Engineer: The binder covers a mostly helical surface on a tetratricopeptide repeat protein from an unclassified Mesorhizobium.

The target, possibly one domain of that protein, is: NRGIAWSAKHEYDLAIADDDQAIDLDPENAKAYYNRALAWANKGDNDRAIADYNQAISLDPKYSDSYSGRGLMWARKQELDRAIADYDQAIGLNANHAIAYHNRGLAWFGKGEPDRAIADLDRSIVLDPKDA

The starting nanobody is: QVQLVESGGGLVQAGGSLRLSCTASGRTSSIAVIAWFRQAPGKERDRVSAIMWSNGSTWYHDSVKGRFTISRDNAKNTVYLQMNSLKPEDTAVYYCAAPLKGEAGSSSPKYYWGQGTQVTVSS

Analyst: Numbering runs sequentially along each chain. The binder's CDR1 and CDR2 lie around target L106, F109 and P114, its framework meets I118, D122 and I125, and CDR3 reaches I99, H102 and D128. Every structure and binding effect here is computed, not measured.

Engineer: What happens with S57W in CDR2 together with P99Q in CDR3?

Analyst: Predicted binding is sharply reduced. Binder S57 originally rests against target F109, and binder P99 grazes target H102. The mutant has no reliable modelled placement, so its contacts are unknown and neither substitution can be singled out.

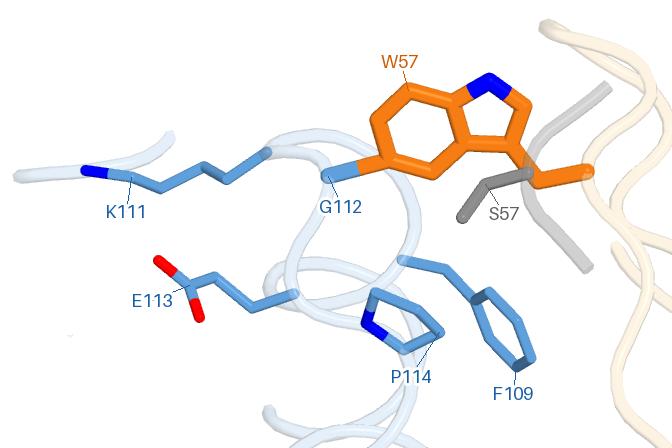
S57W near target F109, G112 and P114, with the old side chain gray, the new one orange and target residues blue. Only one of the repeated predictions is pictured each time, with dashes for its possible hydrogen bonds; some don't hold up in repeat predictions, and the text doesn't count them.

Engineer: What about S106T in CDR3?

Analyst: It is predicted to improve binding, and this mutant becomes the current lead. Serine and threonine both just brush target I99. Elsewhere, binder A104 gains contact with target A41, while binder N55 loses its hydrogen bond to the target F109 backbone. The branched threonine may steady the loop, though its own contacts explain little.

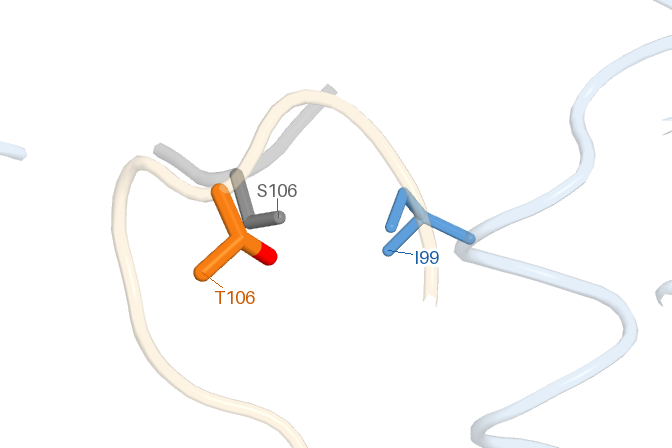
S106T beside target I99.

Engineer: And G102L, in the same loop?

Analyst: Predicted binding is essentially unchanged, so the lead stays. The glycine skims target L72, N103 and L106, whereas leucine packs against target I99 and H102. Binder A104 trades its contact with target A41 for a backbone hydrogen bond to target N42. There appears to be room for leucine, without a net benefit.

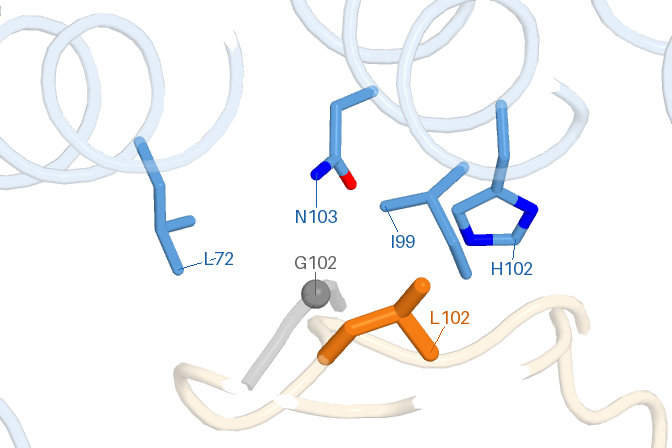
G102L among target L72, I99, H102 and N103.

Engineer: How does W59R in CDR2 fare with G102A?

Analyst: Predicted affinity falls steeply, and no dependable pose emerges. Binder W59 normally lies across target P114, D115 and I118 and hydrogen-bonds to D115. Arginine could pair with that aspartate but lacks the broad aromatic face. Since binder position 102 tolerates leucine, losing tryptophan is the likelier cause, although neither substitution is tested alone.

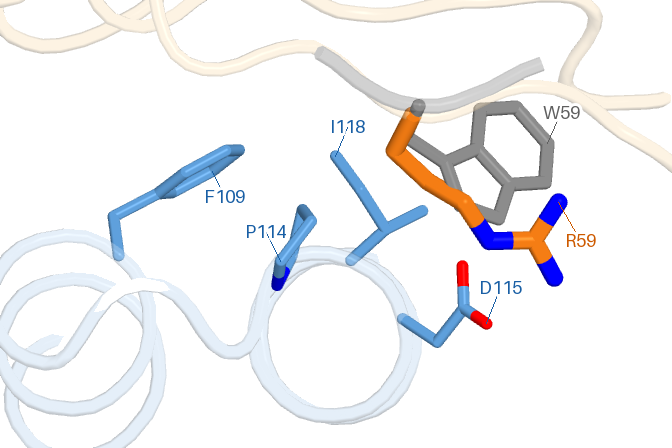
W59R facing target F109, P114, D115 and I118.

Engineer: What does P109H do in CDR3?

Analyst: This mutant ranks lower than the current lead. Binder P109 nestles against target A98, I99, H102 and D128. Histidine keeps H102 and D128, even hydrogen-bonding to the latter, but lets go of A98 and I99. The polar bond apparently does not repay the lost nonpolar packing.

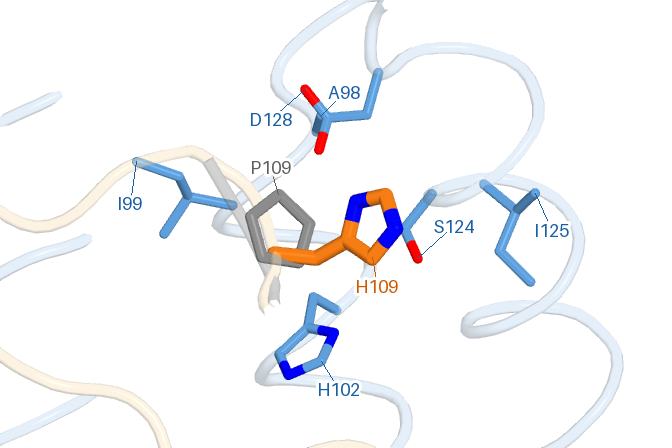
P109H near target A98, I99, H102 and D128.

Engineer: How about E103Y, also in CDR3?

Analyst: It is expected to hurt binding. The glutamate lies at the fringe of target L72 and R76, while tyrosine makes only glancing contact with target N42, L72, I99 and N103. The substitution may sacrifice a loose attraction to the positive R76 without finding a snug place for the ring.

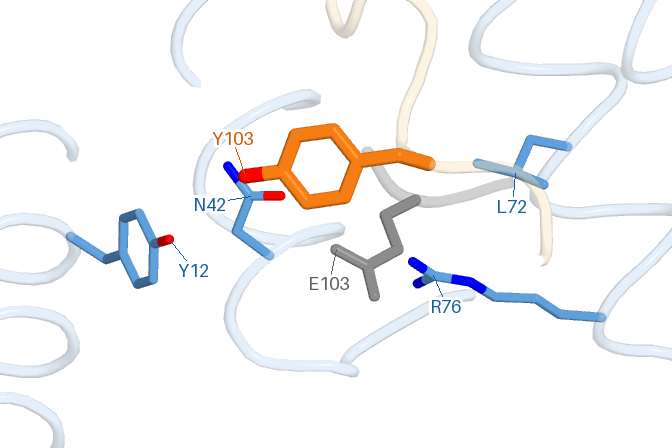
E103Y near target N42, L72 and R76.

Engineer: Suppose CDR3 takes both P99K and S107D?

Analyst: The pair is predicted to impair binding severely. Lysine presses more closely on target H102 than proline does, and aspartate, like the serine, scarcely reaches target I99. However, binder L100 loses its backbone hydrogen bond to target H102. The new charges may unsettle the loop, but their effects cannot be separated.

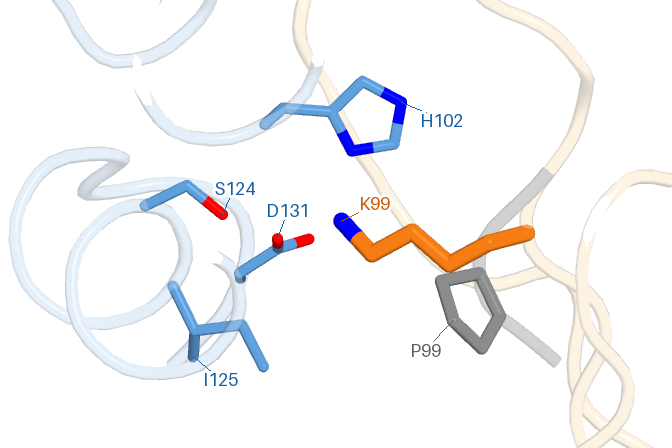
P99K near target H102, S124, I125 and D131.

Engineer: What comes of G105R in that loop?

Analyst: Predicted affinity falls. Glycine and arginine alike only skirt target L38 and N42, so the contacts offer no clear explanation. Glycine permits backbone angles that other residues resist, and the loop may use that freedom here.

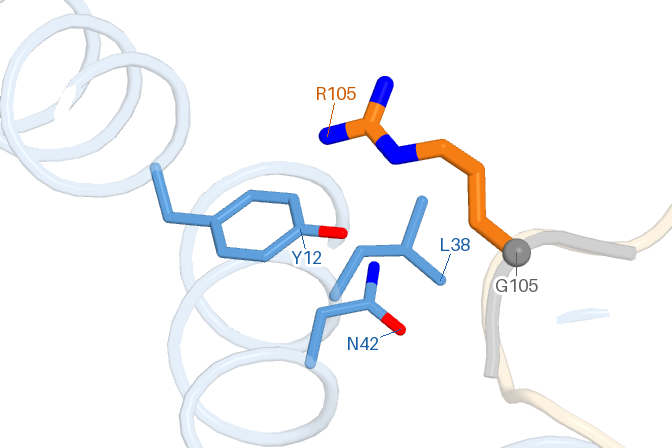
G105R beside target Y12, L38 and N42.

Engineer: What if the substitution is P109T?

Analyst: Predicted binding is reduced. Threonine holds on to target I99 and H102 but gives up proline's packing against A98 and D128. As with histidine, a more polar side chain seems a poorer fit for this partly nonpolar spot.

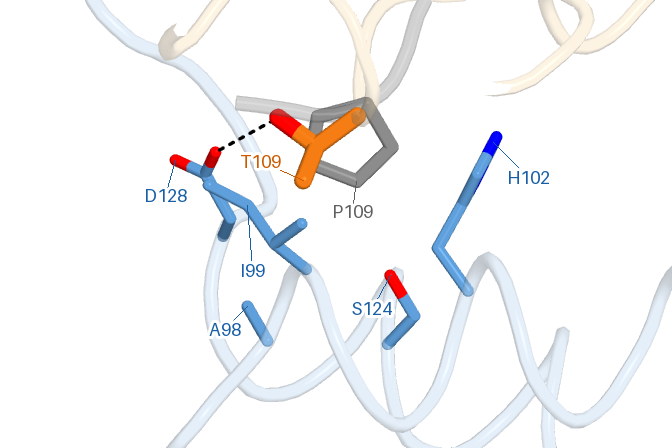
P109T near target A98, I99, H102 and D128.

Engineer: And A32Q in CDR1 combined with S108T in CDR3?

Analyst: That mutant ranks far lower. Glutamine contacts target L106 just as alanine does, and threonine packs against target D128, which the serine only brushes in the current lead. These contacts do not account for the drop. A larger polar group may sit poorly against leucine, but either substitution could be responsible.

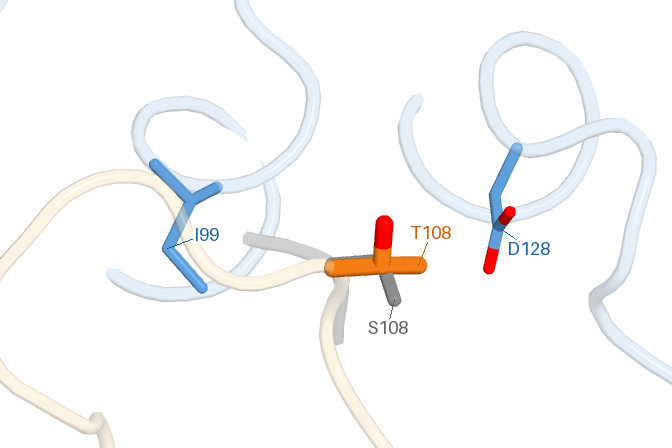
S108T beside target I99 and D128.

Engineer: What about S57V together with G102L?

Analyst: Predicted affinity rises, making this the current lead. Where serine meets only target F109, valine also reaches target G112 and P114, and binder L102 again packs against target I99 and H102. G102L alone is neutral on the same background, which points to valine, perhaps helped by the leucine. Its nonpolar branches plausibly suit the phenylalanine and proline rings.

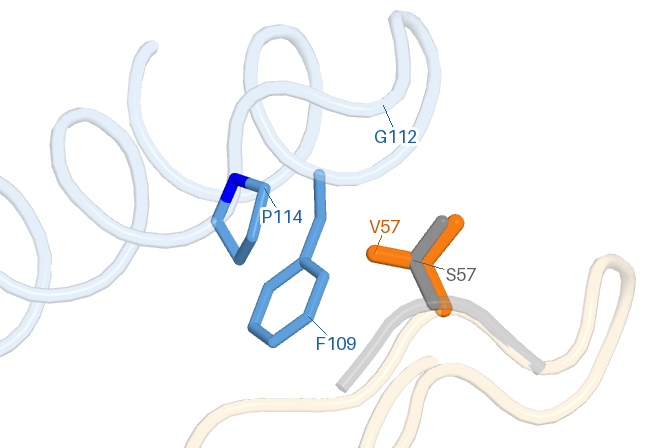
S57V beside target F109, G112 and P114.

Engineer: How does P99A compare with that lead?

Analyst: Predicted binding is improved, so the alanine is carried forward too. Both residues make only faint contact with target H102, and nothing else visibly changes at the interface. Removing proline's backbone constraint might let CDR3 settle better. The earlier glutamine and lysine come with other substitutions, so they cannot establish a size rule.

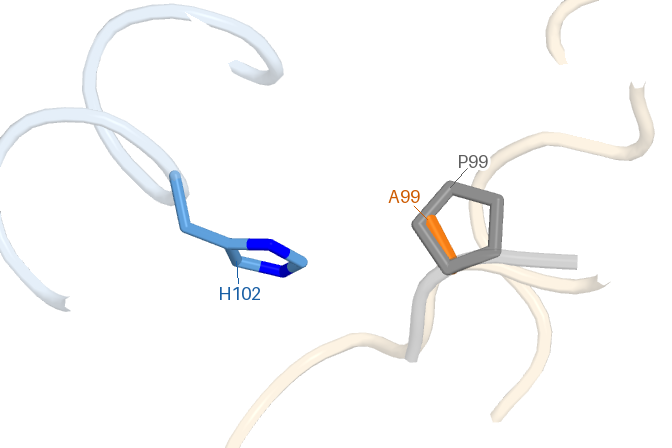
P99A beside target H102.

Engineer: What is the effect of P109I?

Analyst: Predicted affinity holds about level, and proline stays. Isoleucine keeps target A98, H102 and D128, exchanges I99 for S124, and adds a backbone hydrogen bond to D128. Meanwhile, binder T106 loses its packing on target I99, and binder S108 its hydrogen bond to target D128. Unlike histidine and threonine on an earlier lead, isoleucine is nonpolar and retains A98, which may explain why it is tolerated.

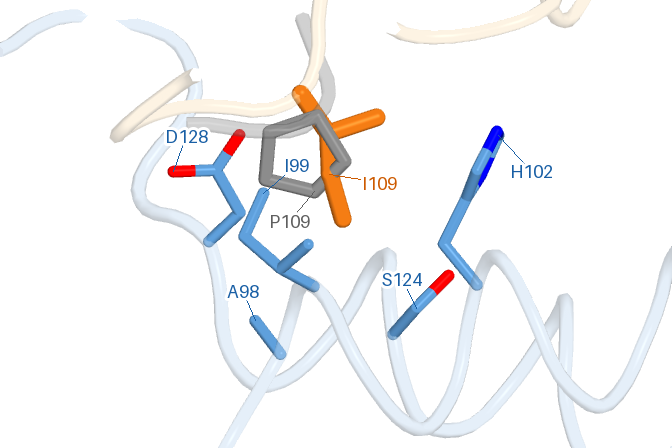
P109I near target A98, H102, S124 and D128.

Engineer: And V57Y?

Analyst: It ranks about the same, leaving valine in the lead. Tyrosine keeps target F109 and G112 but misses P114. That contact therefore looks dispensable, at least when an aromatic ring covers the rest of the patch.

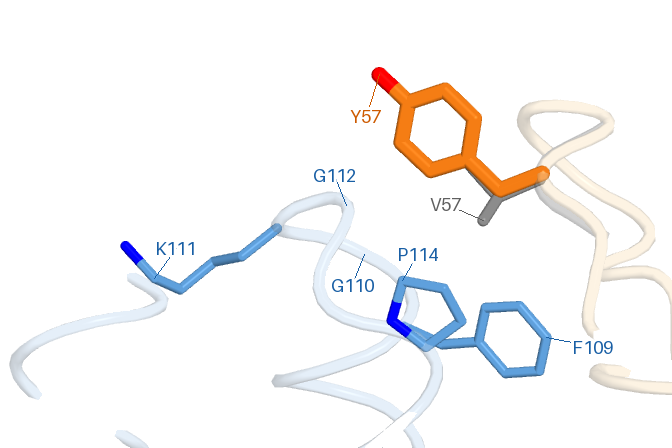
V57Y near target F109, G112 and P114.

Engineer: What about V57L?

Analyst: Predicted binding hardly moves, so valine is retained. Leucine covers the same target F109, G112 and P114, and binder F37 picks up contact with target I125. The site seems to accept several hydrophobic shapes, with no reward for extra size.

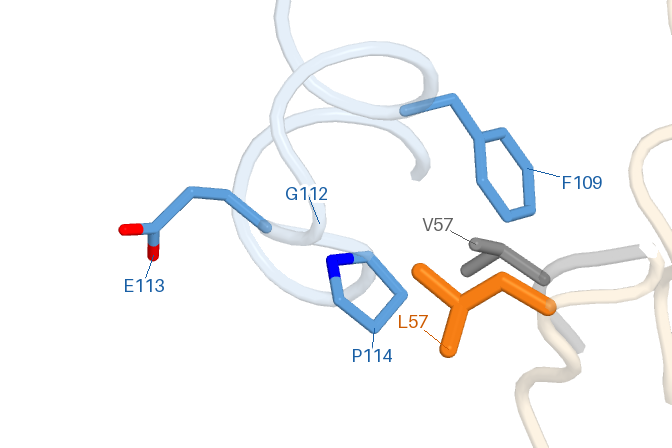
V57L beside target F109, G112 and P114.

Engineer: Which design comes out best overall?

Analyst: The one carrying S57V, P99A, G102L and S106T, which ranks far above the start and has a confidently predicted interface.

Its sequence is: QVQLVESGGGLVQAGGSLRLSCTASGRTSSIAVIAWFRQAPGKERDRVSAIMWSNGVTWYHDSVKGRFTISRDNAKNTVYLQMNSLKPEDTAVYYCAAALKLEAGTSSPKYYWGQGTQVTVSS

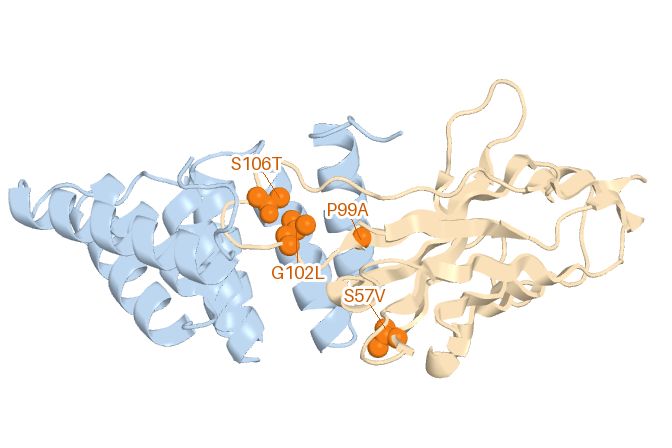
The whole final complex, with the target pale blue, the binder pale orange and side chains that differ from the start as orange spheres.

Engineer: So what does this target want from a binder?

Analyst: The predictions favor nonpolar cover around target F109, supplied by binder V33, A50, M52 and position 57, where valine, leucine and tyrosine do comparably well. The best design also keeps binder A32 on target L106, the aromatic binder W59 across target P114, D115 and I118, and a salt bridge from binder R47 to target D122.

In CDR3, they favor alanine at 99, threonine at 106, and proline or isoleucine at 109 against target A98 and H102, with leucine acceptable at 102. Hydrogen bonds from the binder L100 backbone and Y111 to target H102, and from binder S108 to target D128, accompany that packing.

They argue against histidine or threonine at binder position 109, tyrosine in place of E103, and arginine in place of G105. Replacing binder W59, enlarging A32 or adding charges at 99 and 107 also looks risky, though that evidence comes only from paired substitutions.